The target is sepiapterin reductase from Thalassiosirophycidae.

Target sequence: MDLANIDNLPQNVEKILEPLANENYNSCLLINNAGSLGPLGKVTSICDEESPTEALRRWKDTIDFNVTSSLWLTSQFAKATSHVPHVRVINISSLCAIDPFPTMSLYCAGKAARDMFHAVLAKEHTQQTDGEGTTPSTSNPAQFKVLNYAPGACSTEMTDILADSADLDGGLQQFFSTSRDKKQLVRPDDTAAKLVGLLMKDEFESGSHVDYWDV

Starting minibinder sequence: SKLKVKEIRGPNAVILAYKGDDGKPITKDDPNYEIELESTLEGLKDIFKLSDEQVEKIKEKVLEES

Predicted starting complex, target first:
């Protein structure tokens, strides 16, 4: 699935999701992990070495991938599964969605946009008027849940880039570098175990932001 | 009951869809619970770039706790 190509995104997403709308599945799950760091630097100097036109293109590409494409996928998934009695949507979030990190503004903004969008989606499915009939499968808020899961500062290619980037805030770069050297970054298998535990237990509050360290 | 599973997997997103023969959700007492767990873990393998050994270890831990 190519989430970076906006021009073809509607057609590609429609093809992928058509079976969910047309076949009678009783449980559907989306885990949405689309995201990239994008360009780093202080807000006033991001991509300063490039022409303004090229800098804006890079900004747009970052927002297109982290926000536009990601949100479109979730929106169309929720639409395609509206008849399904058990639906779960996991947005792979970040602490950057709720706390400001210097020199990571485009990434933080993208993650914050994703968190808020998914929180709105959750609220729309938990809001019902008393006394109205509900359809059996898709109007029951307990059957449609959304989680914003922040996996922690996970030992990945992304944290390697952060640890080695001269464009990252010096304190943050030292934090990631030192954490990697001391093997104190979150292990991918540990964060995956927590997420699968949350999913299988299925007791998390819809629309909440849950960080690796909170569980 | 027989579990039908649809999977679309990659590093950017995982989509899973399934049903049993009776149309009911899978509970942890259901024989298909392990199949659902395995499918979810294989999707997370793509998301978090896990090894097969790491996936098996997580599966064993979750099953022991259930």
């Amino acid at each position: 699935m190519d989430l970076a190509n906006i021009d073809n995104l509607p057609q590609n997403v429609e093809k992928i999701l058509e079976p969910l709308a047309n076949e009678n599945y009783n449980s559907c799950l989306l885990i949405n992990n689309a995201g990239s760091l994008g360009p780093l630097g202080k807000v006033t100097s991001i991509c300063d070495e490039e022409s303004p036109t090229e800098a804006l293109r890079r900004w747009k590409d970052t927002i297109d991938f982290n926000v536009t494409s990601s949100l479109w996928l979730t929106s169309q998934f929720a639409k395609a599964t509206s008849h399904v009695p058990h639906v779960r949507v996991i947005n792979i979030s970040s602490l950057c969605a709720i706390d400001p990190f210097p020199t990571m503004s485009l990434y933080c903004a993208g993650k914050a946009a994703r968190d808020m969008f998914h929180a709105v989606l959750a609220k729309e499915h938990t809001q019902q008027t008393d006394g109205e009939g509900t359809t059996p499968s898709t109007s029951n808020p307990a059957q449609f849940k959304v989680l914003n899961y922040a996996p922690g500062a996970c030992s990945t290619e992304m944290t390697d880039i952060l640890a080695d980037s001269a464009d990252l805030d010096g304190g943050l770069q030292q934090f990631f570098s030192t954490s990697r050297d001391k093997k104190q970054l979150v292990r991918p298998d540990d964060t995956a175990a927590k997420l699968v535990g949350l999913l299988m237990k299925d007791e998390f509050e819809s629309g909440s932001h849950v960080d690796y360290w909170d569980v | 009951s027989k579990l039908k599973v649809k999977e679309i997997r990659g590093p950017n997103a995982v989509i899973l869809a399934y049903k049993g023969d009776d149309g009911k959700p899978i509970t942890k007492d259901d024989p298909n619970y392990e199949i659902e767990l395995e499918s979810t873990l294989e999707g997370l393998k793509d998301i978090f770039k896990l090894s097969d050994e790491q996936v098996e270890k997580i599966k064993e831990k979750v099953l022991e706790e259930s």

All complexes described here are computer models, and the binding outcomes are predicted from them rather than measured.

The first design carries I15L, K19L, E36W and L50R, and its complex with the target is predicted to be far weaker than the starting one. On the binder's second strand, Leu15 trades target Leu30 for Leu20, and Leu19 loses target Asn24. Trp36, on its first helix, meets target Met200 as the glutamate did. Arg50 puts a charge in a binder loop and gives up target Ala192. Poorer nonpolar packing may be responsible, but no substitution can be singled out, and the starting design stays.

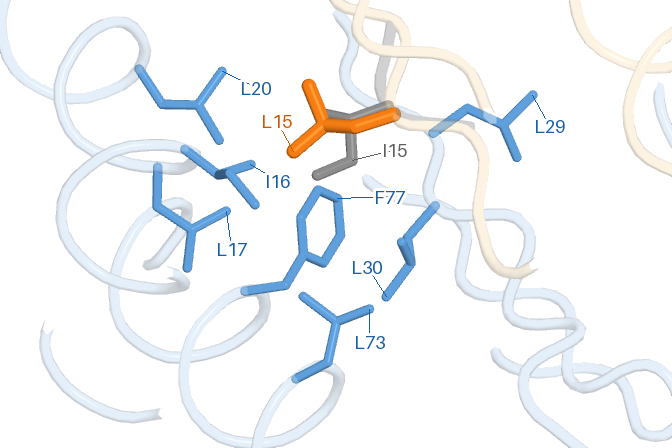
I15L near target Leu20, Leu30 and Phe77, with the old side chain gray, the new one orange and target residues blue. Throughout, dashed lines are the polar contacts of just the one model drawn; the text follows the consensus of the predictions, so the two can differ.

The binder with L16F, E36I, L41E and L50I is predicted to underperform the starting design by a wide margin. Binder Phe16 keeps the backbone hydrogen bond to target Leu29, but Ile36 loses target Met200, Ile50 loses target Ala192, and the binder shifts position. Binder Glu41 now holds a carboxylate against the nonpolar target Val196, a plausible cost, though the substitutions cannot be separated. None is kept.

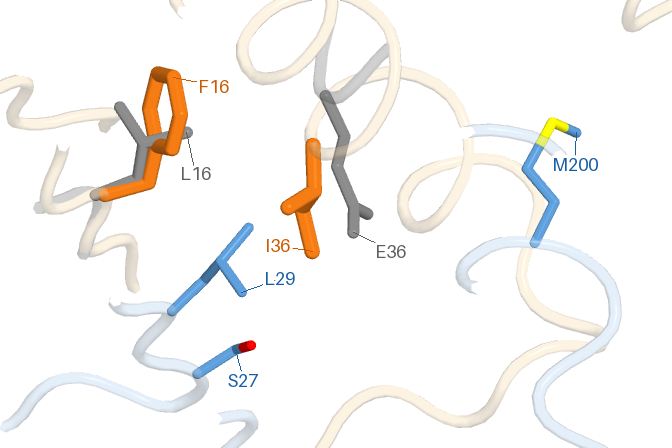
L16F and E36I with target Ser27, Leu29 and Met200.

Under F48I, predicted affinity for the target drops sharply. Phe48, on the binder's first helix, lies against target Pro151, Thr191 and Ala192. Isoleucine keeps Ala192 and picks up target Pro188, but loses the other two, and binder Thr40 and Leu44 come away from target Val196. The shorter, branched side chain probably cannot fill the space the ring occupies. Phe48 stays.

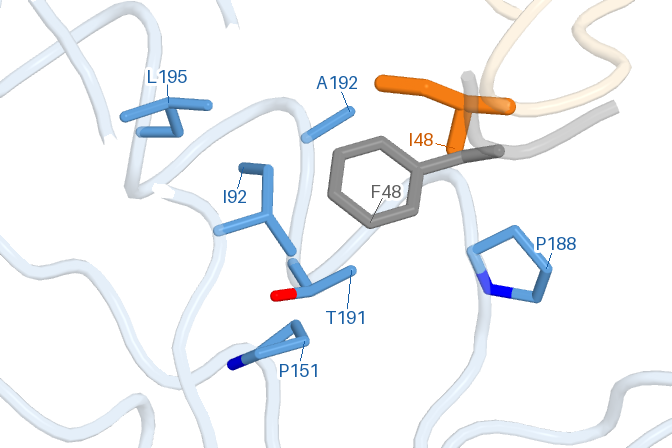
F48I among target Pro151, Pro188, Thr191 and Ala192.

The computed affinity conferred by P25I about equals that of the starting design. Neither proline nor isoleucine makes a lasting contact with the target from this binder loop, so the added nonpolar surface presumably goes unused. The substitution is not kept.

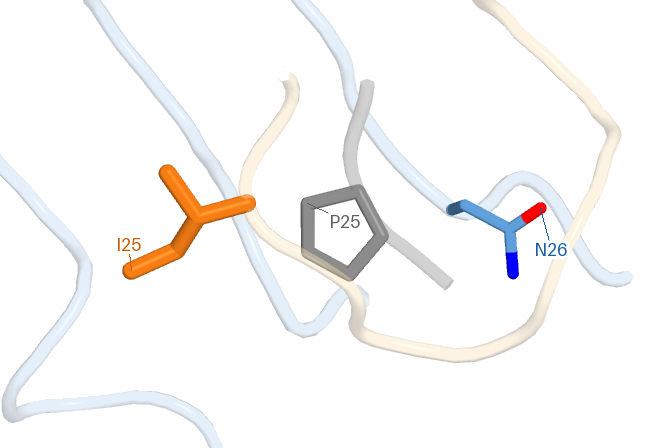
P25I with target Asn26.

The complex between the target and the G20T variant is predicted to be tighter than the starting one. Gly20, in the loop just past the binder's second strand, only grazes target Asn26, whereas threonine forms a hydrogen bond with it. A small hydroxyl side chain suits this polar partner and may secure the end of the strand. G20T is carried forward in what is now the best design so far.

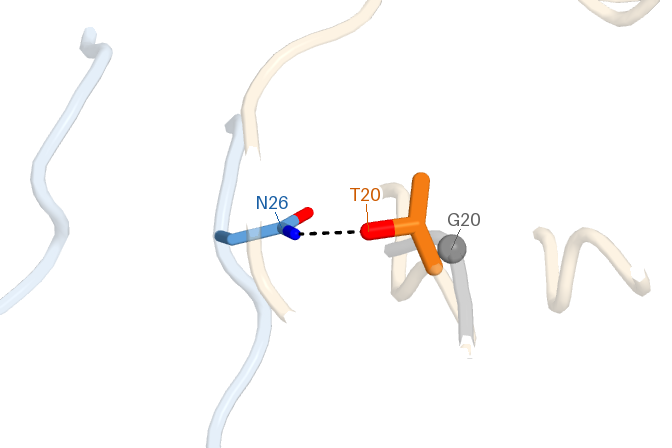
G20T beside target Asn26.

The binder with K6R, P11S, A17L and L44E is predicted to fall far short of the best design so far. It cannot be placed reliably on the target, so its contacts are unknown. Beforehand, binder Lys6 and Ala17 touch target Tyr25, the backbone of binder Pro11 bonds to target Asn33, and binder Leu44 sits among target Ile31, Ala192 and Val196. A charge in that nonpolar patch is one suspect and added bulk at position 17 another. All four substitutions are dropped.

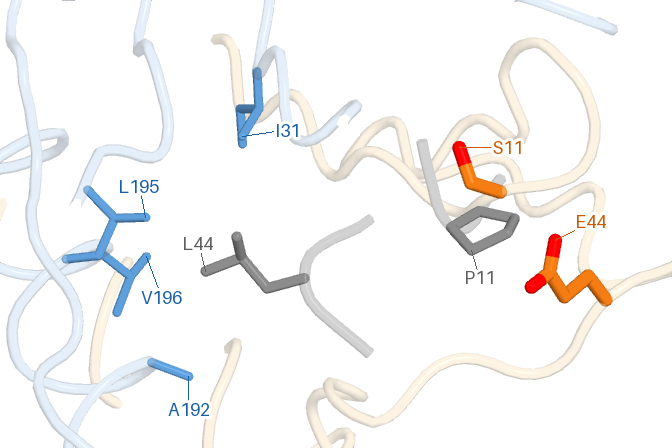
L44E and P11S laid onto the earlier design's pose, with target Ile31, Ala192, Leu195 and Val196.

Under N12Q, K19P, K49A and L50V, modelled affinity goes down. Binder Gln12 keeps the backbone bonds to target Asn33 and Ala34, adds a hydrogen bond to the backbone of target Leu3, and reaches target Phe65. However, binder Pro19 largely withdraws from target Asn24 and Tyr25, and Val50 loses target Ala192. Position 49 has no stable contact either way. Proline's poor fit to a strand, or the smaller residue at 50, may outweigh the gains, and the set is discarded.

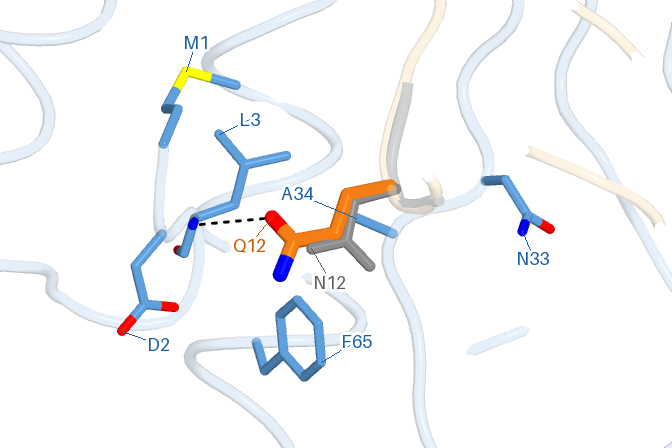
N12Q with target Leu3, Asn33, Ala34 and Phe65.

The predicted affinity conferred by A17V, K19R, Y33L and E36W trails that of the best design so far. Binder Val17 adds target Leu20 and Cys28, Trp36 adds target Leu199, and Leu33 still meets target Met200. Meanwhile, binder Arg19 loses target Asn24, Leu37 loses target Met200, and Lys57 comes near the like charge of target Arg187. The larger side chains may keep the first helix from seating properly. Nothing is carried forward.

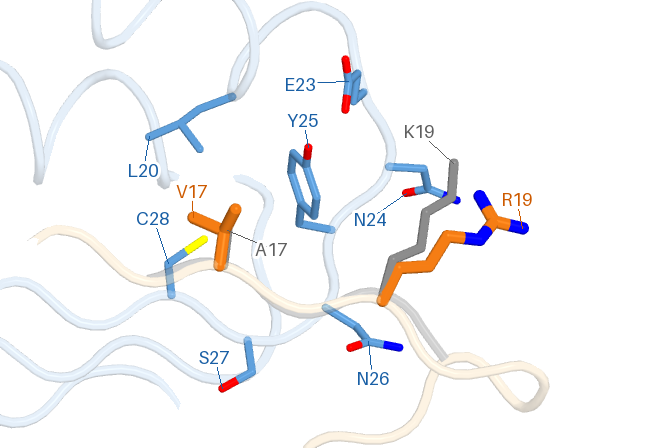
A17V and K19R with target Leu20, Asn24, Tyr25 and Cys28.

The complex with the K6R variant is predicted to be about as tight as that of the best design so far. On the binder's first strand, arginine keeps lysine's contact with target Tyr25 and also reaches target Pro19. Either long, positively charged side chain seems to serve, and Lys6 stays.

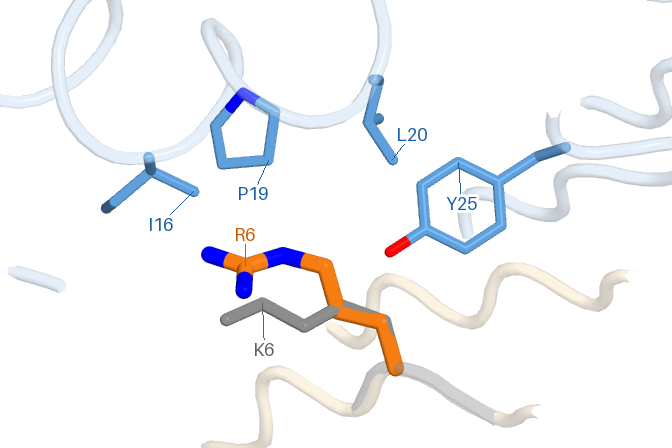
K6R near target Pro19 and Tyr25.

The binder with Y18M, T20A, L37I and L44E is expected to underperform the best design so far severely. Binder Met18 keeps its backbone pairing but no longer rests on target Ser27, and Ala20 bonds to target Asn26 only through its backbone. Binder Glu44 leaves target Ile31, Ala192 and Val196, the binder shifts, and its residues 33, 36 and 37 all lose target Met200. Both designs containing L44E fare very poorly, which suggests that the helix needs a nonpolar residue here, although neither isolates it. The set is dropped.

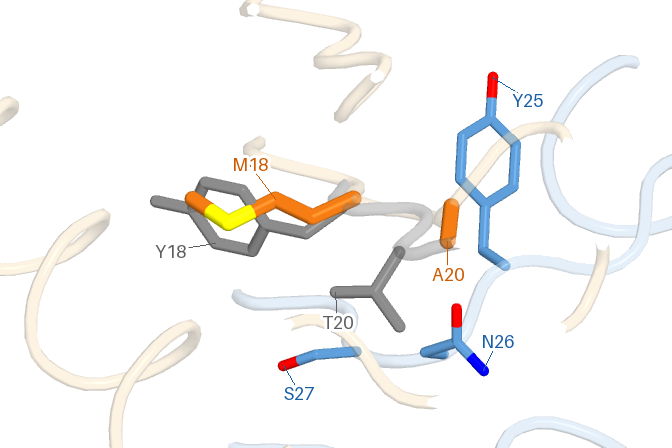
Y18M and T20A with target Tyr25, Asn26 and Ser27.

Under A13V, computed affinity holds about steady. On the binder's second strand, valine turns a glancing contact with target Leu73 into a firm one. Binder Val14 gains side-chain contact with target Ile31, while Ile15 loses target Phe77. The gains and the loss may cancel, and Ala13 remains.

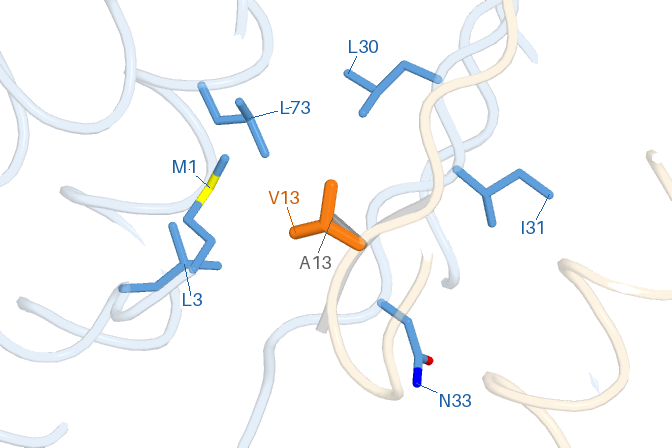
A13V among target Leu30, Ile31, Asn33 and Leu73.

The affinity conferred by Y18F, I35E, E36Y and V62F is predicted to roughly equal that of the best design so far. Binder Phe18 and Tyr36 keep their predecessors' contacts, and position 35 stays off the target. Phe62, on the binder's second helix, covers target Ala193, Val196 and Gly197, where valine only brushed Val196, but binder Leu44 loses target Ala192. The extra aromatic surface brings no evident net gain in this combination, which is not kept.

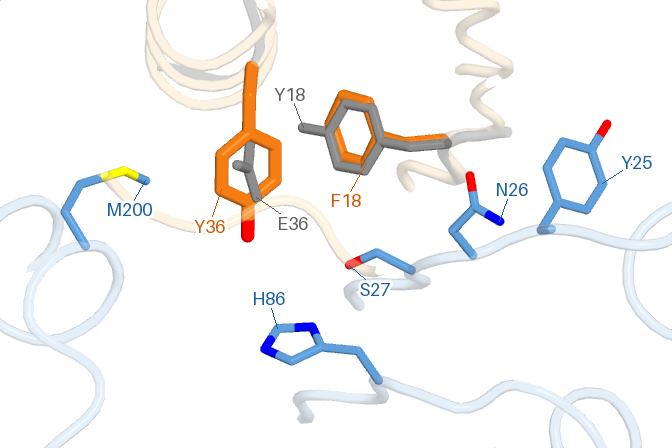
Y18F and E36Y with target Asn26, Ser27 and Met200.

The complex with the A17V variant is predicted to be less tight than that of the best design so far. Binder Ala17 touches target Tyr25, and valine adds target Leu20 and Cys28, yet binder Thr40 and Leu44 lose target Val196 and Ala192, respectively. Those losses also occur in the previous design with no net penalty, so the contacts do not fully explain the result. A branched side chain may crowd this spot, and may have contributed to the decline of the earlier combination containing A17V. Ala17 stays.

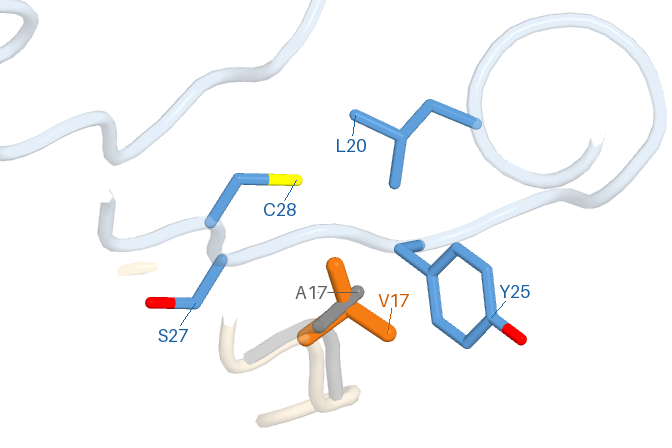
A17V among target Leu20, Tyr25, Ser27 and Cys28.

The binder with I8V roughly matches the best design so far in predicted affinity. Both residues reach target Ile16 from the binder's first strand, so isoleucine's extra carbon appears dispensable. Ile8 is retained.

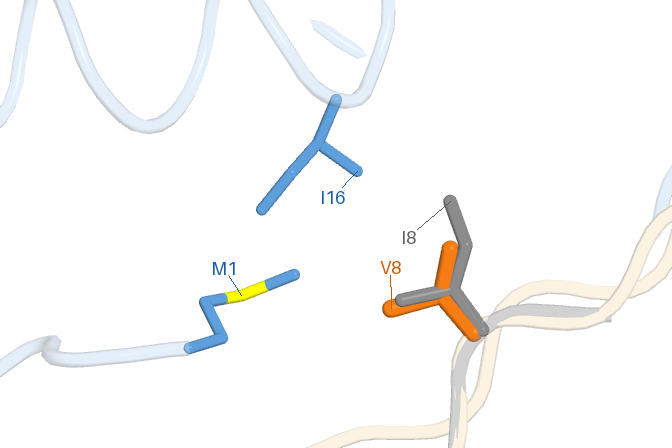
I8V with target Met1 and Ile16.

Under L50F, modelled affinity is essentially unchanged. Like leucine, phenylalanine spans target Pro188, Asp189 and Ala192. Arginine, isoleucine and valine at this binder position each lost Ala192 in designs that fared worse, so that reach may matter, although all three came with other substitutions. Leu50 stays.

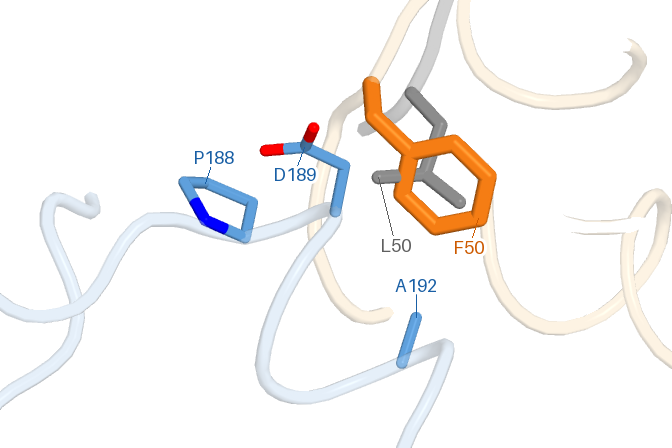
L50F against target Pro188, Asp189 and Ala192.

The predicted affinity conferred by G10L, N12G, E36F and T40V exceeds that of the best design so far. Binder Gly10 has no lasting target contact, whereas leucine extends from the first strand to target Met1, Ile16 and Leu73. Binder Gly12 preserves the backbone bonds to target Asn33 and Ala34, although neighbouring Pro11 loses its bond to Asn33. On the binder's first helix, Phe36 stays against target Met200, and Val40 only skims target Val196. Binder Val14 and Ile15 also gain contact with target Ile31 and Leu20, respectively. Burying nonpolar surface around Leu10 is a plausible reason, but the credit belongs to the group, and all four are carried forward.

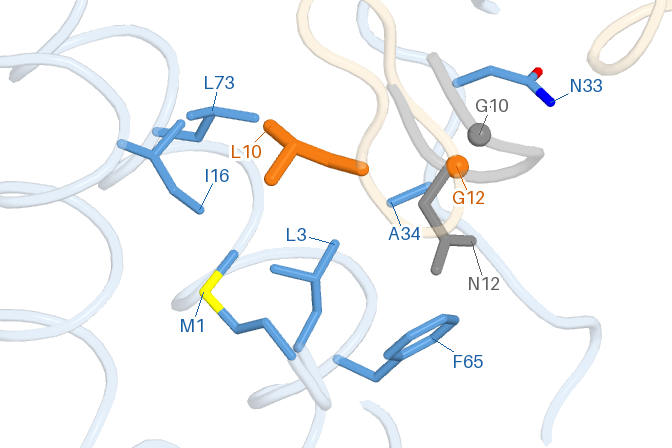
N12G and G10L with target Met1, Ile16, Asn33, Ala34 and Leu73.

The complex with the Y18F variant is predicted to hold about as tightly as that of the best design so far. Binder Phe18 keeps the backbone bonds to target Asn26 and Ser27, and its side chain still lies on Ser27. The tyrosine hydroxyl therefore seems to contribute little, and Tyr18 is left in place.

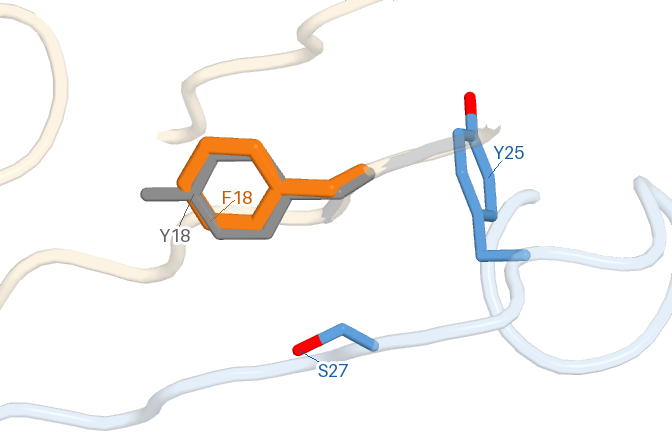
Y18F with target Tyr25 and Ser27.

The best design overall carries G10L, N12G, G20T, E36F and T40V. Its interface is modelled with confidence, and it is predicted to bind more tightly than the starting design.

Final sequence: SKLKVKEIRLPGAVILAYKTDDGKPITKDDPNYEIFLESVLEGLKDIFKLSDEQVEKIKEKVLEES

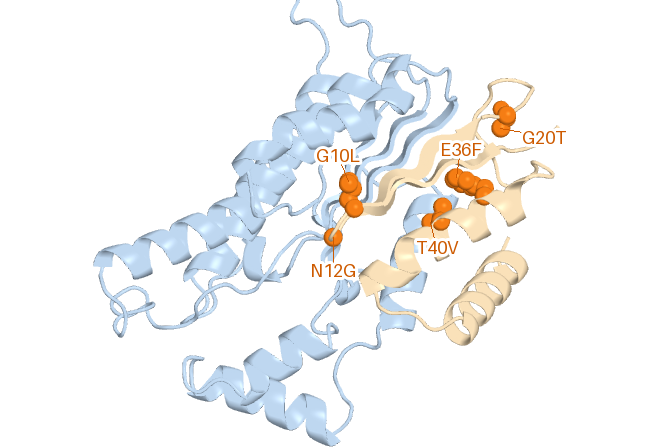
The whole final complex, with the target pale blue, the binder pale orange and the side chains that differ from the start as orange spheres.

The predictions favor a binder that pairs a strand with the target and lays nonpolar helix faces beside it. Binder residues 12, 14, 16 and 18 make backbone hydrogen bonds along the target from Ala34 to Asn26. At one end, threonine at binder position 20 bonds to target Asn26, and G20T is the only substitution predicted to help on its own. At the other, leucine at position 10 covers target Met1, Ile16 and Leu73, and is favored as part of a set with Gly12, Phe36 and Val40. Position 17 does best as a small alanine, while position 18 accepts tyrosine or phenylalanine, 6 lysine or arginine, and 8 isoleucine or valine.

Against the target helix running from Pro188 to Met200, the predictions favor an aromatic ring at binder position 48, leucines at 37, 41 and 44, and leucine or phenylalanine at 50. Single substitutions argue against isoleucine at 48 and valine at 17. Combined ones argue, less directly, against glutamate at 41 or 44, proline at 19, and charged or beta-branched residues at 50. Added contact alone is a poor guide: larger side chains at binder positions 13, 17 and 62 touch more of the target, yet none of the designs carrying them gains predicted affinity.